Client: The target is a helix-turn-helix transcriptional regulator from Bacillales.

Target sequence: MAVTQKRTVRAKFKALRIAKGTQKKVAEDMGVTETTVRNLENGHSDPGVELVFGFANYFGVSVHDLWQDLEQKSAKRFTTQQNHYNA

Starting antibody Fv: VH: EVQLVQSGAEVKKPGESLKISCKGSGYNFLLYDIGWVRQMPGKGLEWMGDIDPDESDITYSEKFKVQVTISADKSISTAYLQWSSLKASDTAMYYCARENYDAYGPSWNPLKYWGQGTLVTVSS VL: DIVMTQTPLSLSVTPGQPASISCRSSQSLLDIYGIIHLHWYLQKPGQSPQLLIYKASNRASGVPDRFSGSGSGTDFTLKISRVEAEDVGVYYCSQNLYEPETFGQGTKVEIK

The predicted pose of the binder on its target:
């Protein structure tokens, strides 16, 4: 009866994180726990506002490029015509 | 060019162990999950599980969770499927497949790239 | 587990005629982002499966435009506008929104 959705990986985050190193290294650089990095990367948690900007700056990308799932979820919630998935 | 090359066909007896491999090339192996799909003779496709080779995060279908072990060695860009004790009912074709990368939204990608398959025959 | 039910299980088609395959899921495949996680694969005789249609209606690279997918929620359709000899094989729908990923039983398409 109970069904479990597959985990959701933030693919852009993962690619940028791998380019920097391990999840542990990125956690140390950002002053957060390794679990925090793992959960953000794997879509198990959402960042607070400070981390939204912090990780975008750390990776050298825009907030929109890094947190695309959050932007798409917000767009759907407010009834825009934007698809939450763009190839 | 993205390629998944699997180890060759196996003929085994019940009770023997087996480890088959899937080597990825032409892409960054760490960025994509590798899934395993079983096809019993004359039957359809069954998803067995997948692995994130970077962090060794493994998901199993409950049906296969105690029957097989999924693993990877990222230093040689290779995923593995293994049995500790084969049964005749394990006779099947086994495919590995890679999730396609999606730069927008969640990485819930279909299985775009497939290995050539490894036929495993278990008979007494 | 999410059950994927295909109809028909076998289809014999005169070359040049249309074909249609239905797939029904036991639960909606629409996620919270509005994306449908239903995919179609073709397994030609003696070959590995190949991705044909992803996310209900998007053709994979290199797939001819005679293939189209449609559907919503729980009911999905794959159409071939004019069947050719190279289209012979077994067609599978699948879902990958829920664990475990599951496939339909397959629809064998043959030329009459």
């Amino acid at each position: 009866m109970a069904v479990t959705q597959k985990r959701t990986v933030r693919a852009k985050f993962k690619a940028l994180r791998i380019a920097k190193g391990t999840q542990k290294k990125v956690a140390e650089d950002m002053g957060v726990t390794e679990t925090t990095v793992r959960n953000l990367e794997n879509g198990h948690s959402d960042p607070g506002v400070e981390l939204v900007f912090g990780f975008a700056n750390y990776f050298g990308v825009s907030v929109h490029d890094l947190w695309q799932d959050l932007e798409q979820k917000s767009a759907k919630r407010f009834t825009t015509q934007q698809n939450h998935y763009n190839a | 060019e993205v390629q998944l090359v699997q180890s060759g066909a196996e003929v085994k007896k019940p009770g023997e162990s087996l480890k088959i491999s899937c080597k990825g090339s032409g892409y960054n192996f760490l960025l994509y999950d590798i899934g395993w799909v079983r096809q019993m003779p004359g039957k359809g496709l069954e998803w067995m599980g997948d692995i994130d080779p970077d962090e060794s995060d493994i998901t199993y279908s409950e049906k296969f969770k105690v029957q097989v072990t999924i693993s990877a060695d990222k230093s040689i860009s290779t995923a593995y499927l293994q049995w500790s004790s084969l049964k005749a009912s394990d006779t099947a074709m086994y495919y590995c497949a890679r999730e396609n990368y999606d730069a927008y939204g969640p990485s819930w990608n279909p299985l775009k790239y497939w290995g050539q398959g490894t036929l495993v025959t278990v008979s007494s | 587990d999410i059950v994927m039910t295909q109809t028909p299980l076998s289809l014999s088609v005169t070359p040049g005629q249309p074909a249609s395959i239905s797939c029904r899921s036991s639960q909606s495949l629409l996620d919270i982002y509005g994306i449908i996680h239903l995919h179609w694969y073709l397994q030609k005789p003696g070959q590995s499966p190949q991705l044909l249609i992803y996310k209900a209606s998007n053709r994979a690279s290199g797939v001819p435009d005679r293939f189209s997918g449609s559907g919503s929620g729980t009911d999905f359709t794959l159409k071939i506008s004019r069947v050719e000899a190279e289209d012979v094989g077994v067609y599978y729908c699948s879902q990958n929104l829920y664990e475990p990923e599951t496939f339909g039983q397959g629809t064998k398409v043959e030329i009459k």

Consultant: All the structures and binding outcomes here are computed predictions, and none is an experimental measurement.

Client: Numbering sequentially along each chain, what does VH L31I/D102K with VL Y33L do?

Consultant: It is predicted to impair binding severely. Originally, VH Leu31 rests on target Ala15, VH Asp102 grazes target Ala11, and VL Tyr33 lies against target Asp69 and Lys73. The mutant cannot be placed reliably, so contacts offer no explanation.

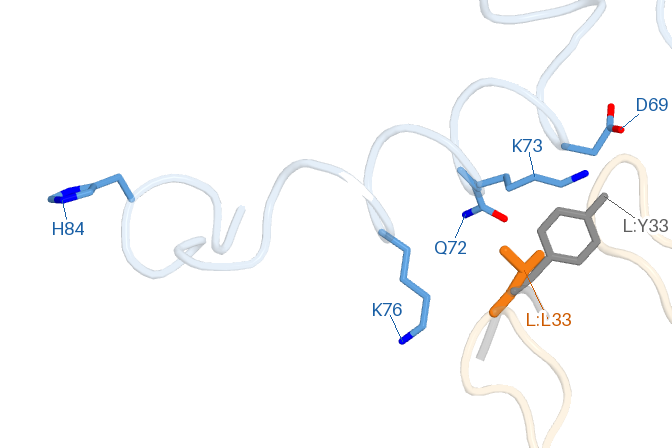
VL Y33L, with the old side chain gray, the new one orange, and target residues including Asp69 and Lys73 blue. Only one of the repeated predictions is pictured each time, with dashes for its possible hydrogen bonds; the text goes by what most predictions agree on, which may be fewer bonds.

Client: What about VH D54Q/Y101F with VL E99N?

Consultant: It ranks far lower, again without a dependable structure. VH Asp54 gives up the charge that pairs with target Arg17, a plausible cost. However, VH Tyr101 on target Ala11 and VL Glu99 on target Thr4 and Lys6 change too.

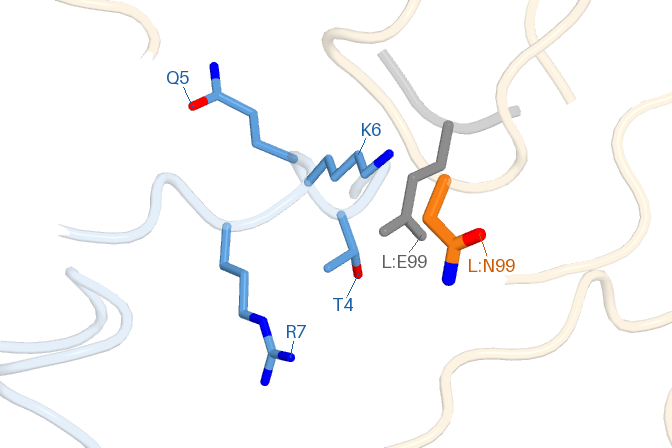
VL E99N beside target Thr4, Gln5, Lys6 and Arg7.

Client: And VH L31Y with VL Y33F?

Consultant: Predicted binding is essentially unchanged. VH Tyr31 keeps target Ala15 and adds Ile18. VL Phe33 still meets target Asp69 and Lys73, suggesting that this packing needs no hydroxyl. The starting sequence remains the working design.

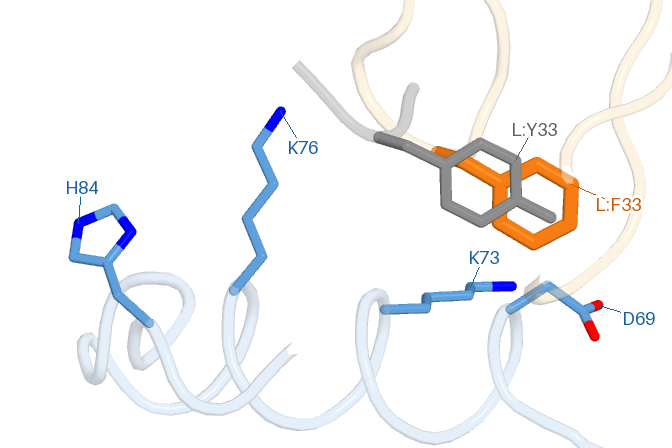
VL Y33F near target Asp69, Lys73 and Lys76.

Client: How does VH D57E/P106L/N109P fare?

Consultant: The modelled interface improves, and this becomes the working design. VH Glu57 brushes target Arg7 as well as Asn42, VH Leu106 loses proline's contact with target Thr8, and VH position 109 still has no lasting partner. Elsewhere, VH Tyr101 trades packing on target Ala11 for a backbone hydrogen bond to Val9, and VH Tyr104 meets target Asp69. The benefit may come from reshaping CDR-H3.

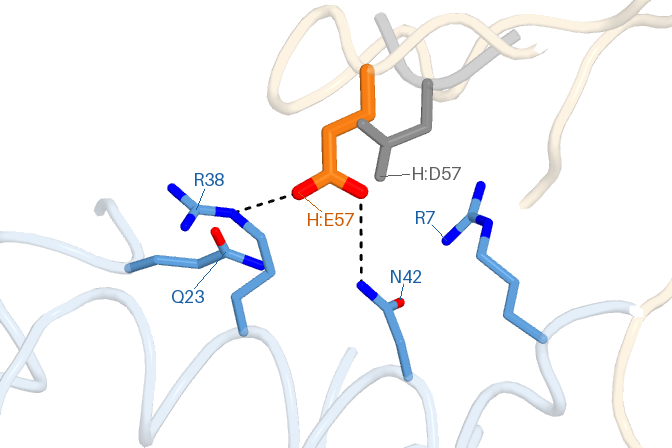
VH D57E among target Arg7, Arg38 and Asn42.

Client: What happens with VH L31I/E55Q?

Consultant: It is predicted to strengthen binding, and both substitutions carry forward. VH Ile31 keeps target Ala15 but loses Lys14, while VH Gln55 gives up glutamate's salt bridge and only skims target Arg17 and Gln23. These losses do not explain the gain.

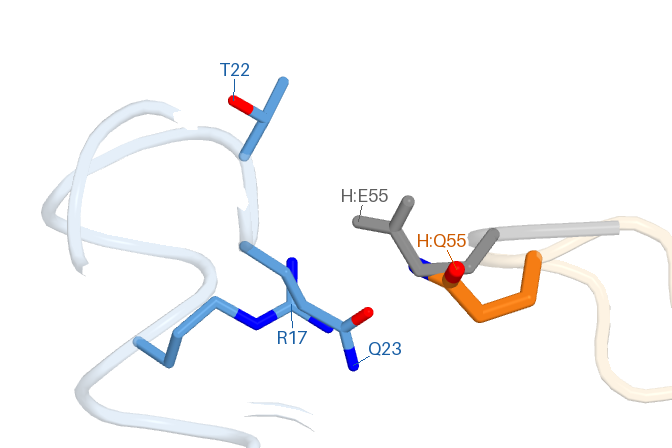
VH E55Q beside target Arg17, Thr22 and Gln23.

Client: And VH A103D/Y104P/P110L?

Consultant: This mutant ranks higher and becomes the working design. Where VH Tyr104 only grazed target Asp69 and Gln72, proline makes backbone hydrogen bonds with target Ala11 and Lys12 and rests on Gln68. Its ring restricts the backbone and may hold the loop ready for pairing, though its effect is not isolated.

VH Asp103 gains light contact with target Ala11 and Gln72, and VH position 110 stays off the target. VH Ile31 moves from target Ala15 to Ile18. VH Asp33 gains a salt bridge to target Lys14, and VH Asp50 takes over target Arg7 from VH Asp52.

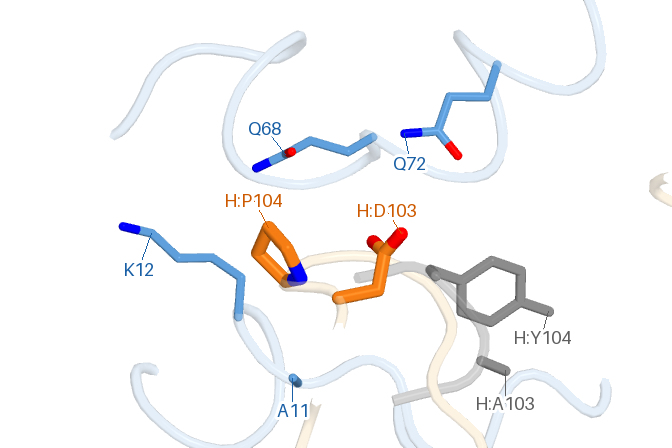
VH A103D/Y104P near target Ala11, Lys12, Gln68 and Gln72, with the old binder overlaid on the new pose.

Client: What does VH P104Y with VL I32S do?

Consultant: It is predicted to weaken binding. VH Tyr104 bonds to the backbone of target Asp69 and leans on Gln72, abandoning proline's pairing with target Ala11 and Lys12. That seems a poor exchange, although VL Ser32 also loses a faint contact with target Lys76.

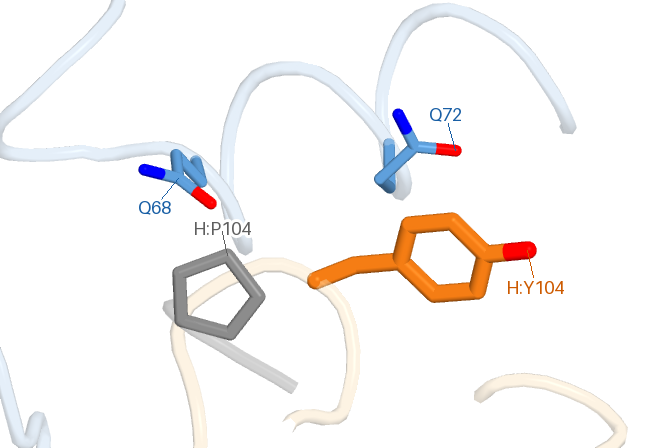
VH P104Y near target Gln68 and Gln72, with the old binder superimposed.

Client: How about VH L106V with VL L97D/E101W?

Consultant: The modelled interface deteriorates sharply, and the binder shifts. VL Trp101 cannot keep glutamate's salt bridge to target Lys6, and VL Asp97 loses the backbone bond to that lysine. VH Val106 drops leucine's packing on target Thr8 and Asp69. Losing the hold on target Lys6 probably contributes.

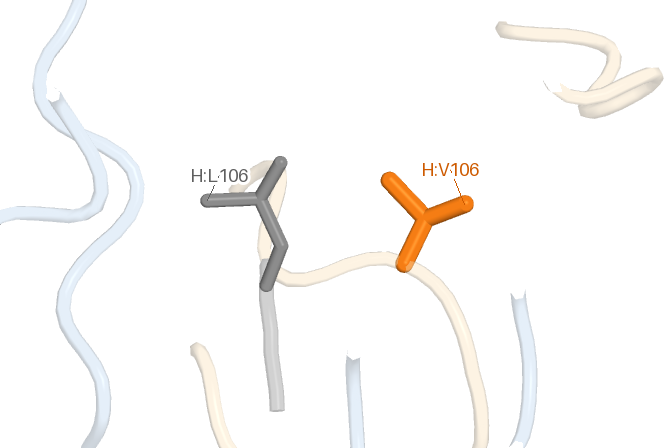
VH L106V, with the old binder overlaid and no target residue near enough to draw.

Client: And VH D103G/P104S?

Consultant: It ranks lower. Both new residues merely brush target Gln68, and proline's backbone bonds to target Ala11 and Lys12 disappear. Glycine and serine allow more motion, which may leave the loop less well organized.

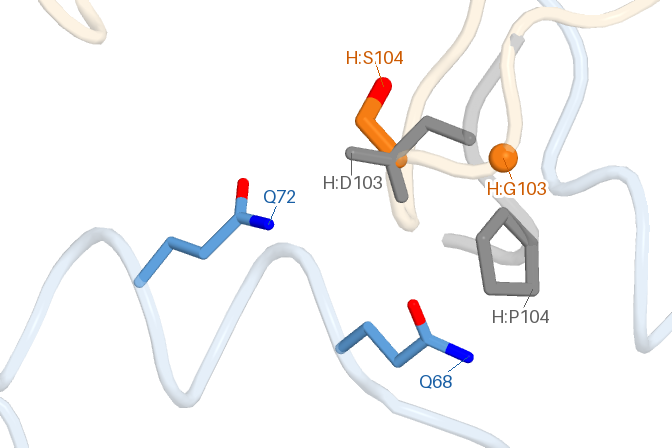
VH D103G/P104S near target Gln68 and Gln72, with the old binder superimposed.

Client: What comes of VH Q55K/S107P?

Consultant: It is predicted to destabilize the complex greatly. VH Lys55 leaves target Gln23 for a salt bridge with Glu41 and a hydrogen bond with Asn42. VH Pro107 keeps serine's backbone bond to target Val9 and adds packing. Losses elsewhere may outweigh these gains: VH Asp33 releases target Lys14, and VH Pro104 loses its bond to target Ala11.

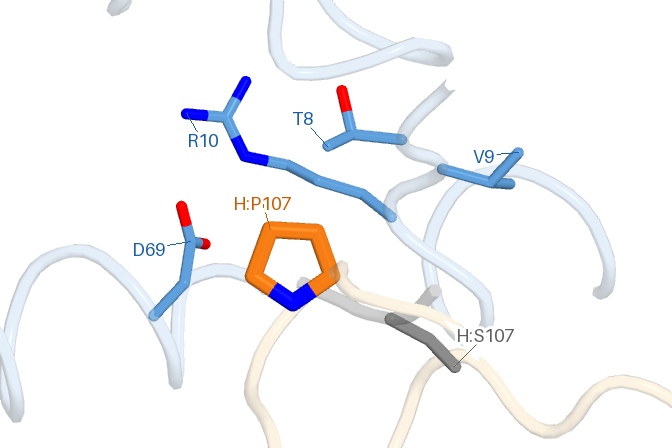
VH S107P among target Thr8, Val9, Arg10 and Asp69.

Client: What about VH Q55Y with VL I32F/L97D?

Consultant: This ranks much lower. VH Tyr55 stays on target Gln23 and adds hydrogen bonds there and to Arg17. VL Phe32 loses a glancing contact with target Lys76, while VL Asp97 retains the backbone bond to target Lys6. The cost may be indirect, since VH Glu57 loses the working design's salt bridge to target Arg38, and VH Pro104 its bond to target Ala11.

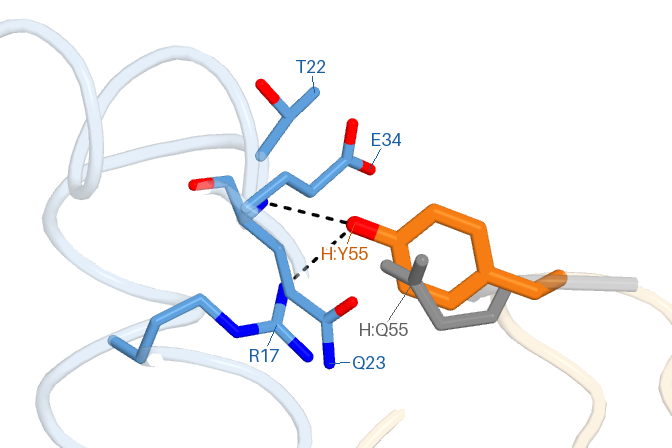
VH Q55Y beside target Arg17, Thr22, Gln23 and Glu34.

Client: And VH Y101I with VL Y33D/L97E?

Consultant: The mutant is predicted to impair binding. Each position disengages: VH 101 from target Val9 and Ala11, VL 33 from target Lys73 and Lys76, and VL 97 from target Lys6. The smaller replacements may lack the tyrosines' reach, and placing acids near lysines does not guarantee salt bridges.

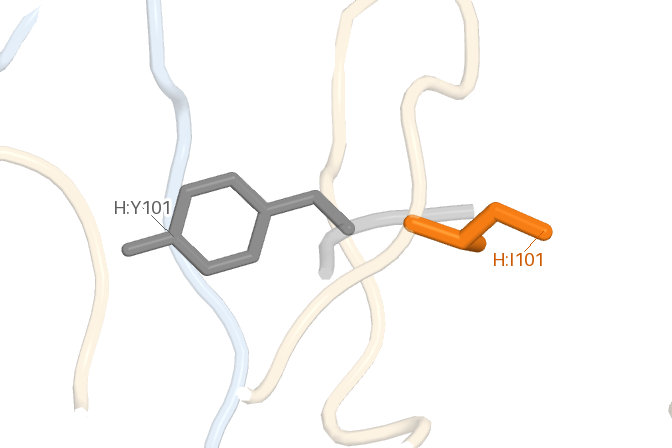
VH Y101I, with the old binder overlaid and no target residue close enough to show.

Client: How does VH G105A with VL N96D/L97F compare?

Consultant: It ranks lower. The backbone bonds at these sites survive, and packing grows: VH Ala105 on target Gln68 and Asp69, VL Asp96 on target Lys6, and VL Phe97 on target Gln5. Yet VH Asp50 loses target Arg7 and VL Tyr33 loses target Lys73, so accommodating the substitutions may disturb more useful contacts.

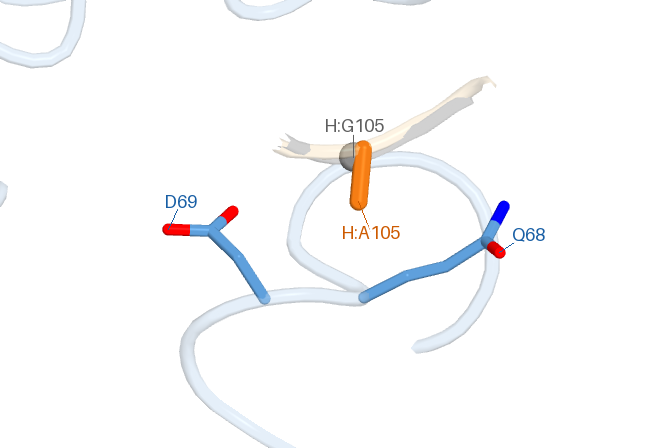
VH G105A beside target Gln68 and Asp69.

Client: What does VH D54Y/W108L do?

Consultant: It is predicted to weaken binding. VH Tyr54 keeps target Ile18 and reaches Gly21 and Thr22, but forfeits the salt bridge to target Arg17. VH Leu108 keeps tryptophan's contact with target Thr8 and adds Lys6. VH Asp50 also loses target Lys6 and Arg7, suggesting that the new packing cannot replace the charge pairing.

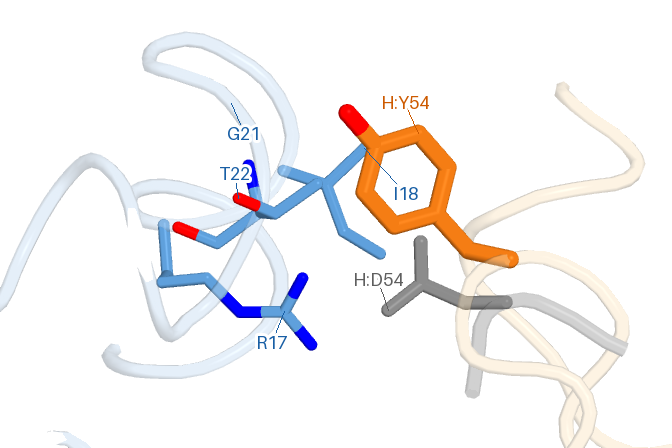
VH D54Y among target Arg17, Ile18, Gly21 and Thr22.

Client: And VH D52E/P104Y/W108T?

Consultant: The modelled interface deteriorates. VH Glu52 preserves the salt bridge to target Lys14, but the small VH Thr108 scarcely reaches target Thr8. VH Tyr104 turns to target Asp69 and Gln72, and neither it nor VH Gly105 now bonds to target Ala11. Disrupted CDR-H3 pairing is a likely cause.

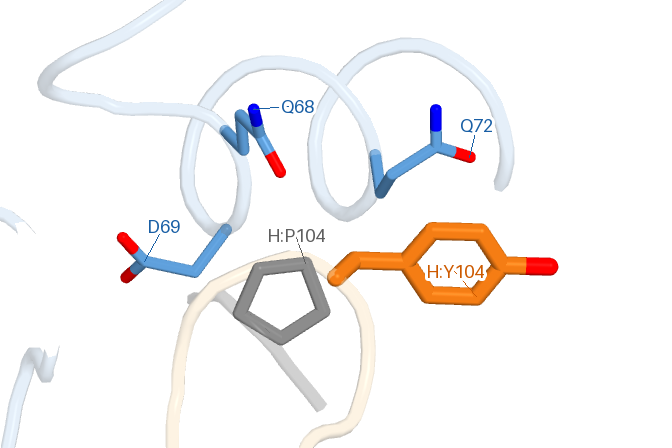
VH P104Y near target Gln68, Asp69 and Gln72, with the old binder superimposed.

Client: What happens with VH L30D/G105F?

Consultant: It is predicted to impair binding heavily. VH Asp30 loses leucine's hydrophobic packing on target Ile18. VH Phe105 spreads over target Asp65, Leu66, Gln68 and Asp69 but loses glycine's backbone bond to target Ala11. Either a charge beside a nonpolar patch or bulk within the loop could be responsible.

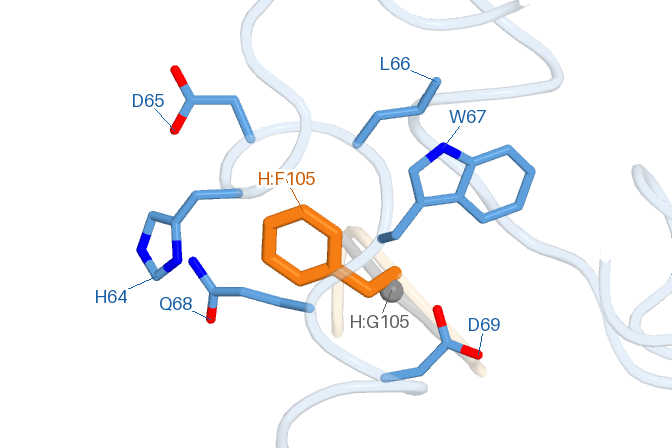
VH G105F beside target Asp65, Leu66, Gln68 and Asp69.

Client: How about VH N28H with VL Y98R?

Consultant: It is predicted to destabilize the complex. VH position 28 only grazes target Ile18 either way. VL Tyr98 lies against target Val3 and Gln5, whereas arginine just skims that stretch. An aromatic ring probably suits it better than a positive charge near target Lys6.

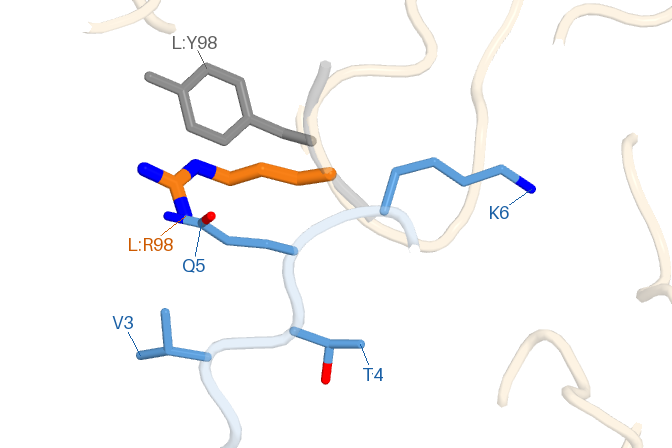
VL Y98R along target Val3, Thr4, Gln5 and Lys6.

Client: And VH Q55E/P104Y?

Consultant: It ranks far lower. VH Glu55 keeps target Gln23 and restores the salt bridge to Arg17, while VH Tyr104 again swaps target Ala11 and Lys12 for Asp69 and Gln72. The recovered bridge apparently cannot compensate for the altered loop.

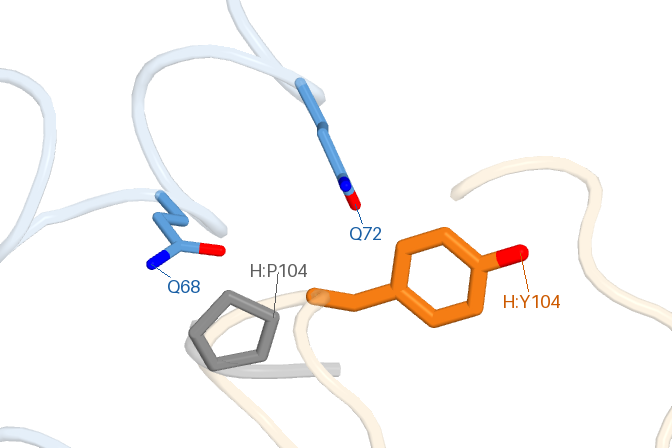
VH P104Y beside target Gln68 and Gln72, with the old binder overlaid.

Client: Which design is best overall?

Consultant: The working design carrying VH L31I/E55Q/D57E/A103D/Y104P/P106L/N109P/P110L, with VL unchanged. It ranks far higher than the start, and its interface is predicted with moderate confidence.

Its sequence: VH: EVQLVQSGAEVKKPGESLKISCKGSGYNFLIYDIGWVRQMPGKGLEWMGDIDPDQSEITYSEKFKVQVTISADKSISTAYLQWSSLKASDTAMYYCARENYDDPGLSWPLLKYWGQGTLVTVSS VL: DIVMTQTPLSLSVTPGQPASISCRSSQSLLDIYGIIHLHWYLQKPGQSPQLLIYKASNRASGVPDRFSGSGSGTDFTLKISRVEAEDVGVYYCSQNLYEPETFGQGTKVEIK

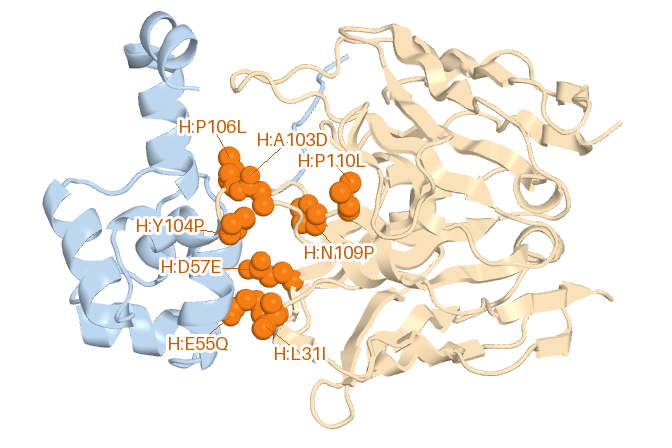
The whole final complex, with the target pale blue, the binder pale orange, and side chains that differ from the start as orange spheres.

Client: So what does this target want from a binder?

Consultant: The predictions favor acids facing its basic residues: VH Asp33, Asp50 and Asp52 around target Lys6, Arg7 and Lys14, VH Asp54 at target Arg17, VH Glu57 at target Arg38, and VL Glu101 at target Lys6. At VH 55, however, the best design has a neutral glutamine.

They also favor backbone pairing, with VH Pro104, Gly105 and Ser107 along target Val9, Ala11 and Lys12, and VL Leu97 and Glu99 along target Lys6 and Thr4. Nonpolar and aromatic side chains supply the packing: VH Leu30 and Ile31 on target Ile18, VH Tyr101, Leu106, Trp108 and Pro109 around target Thr8 and Val9, VL Tyr98 on target Val3 and Gln5, and VL Tyr33 on target Lys73.

Since the substitutions come in groups, individual preferences are inferences. Still, the predictions disfavor replacing VH Pro104, enlarging VH Gly105, shrinking VH Trp108, putting acids at VH 30 or VL 97, and adding local contacts at the expense of the backbone pairing and the main salt bridges.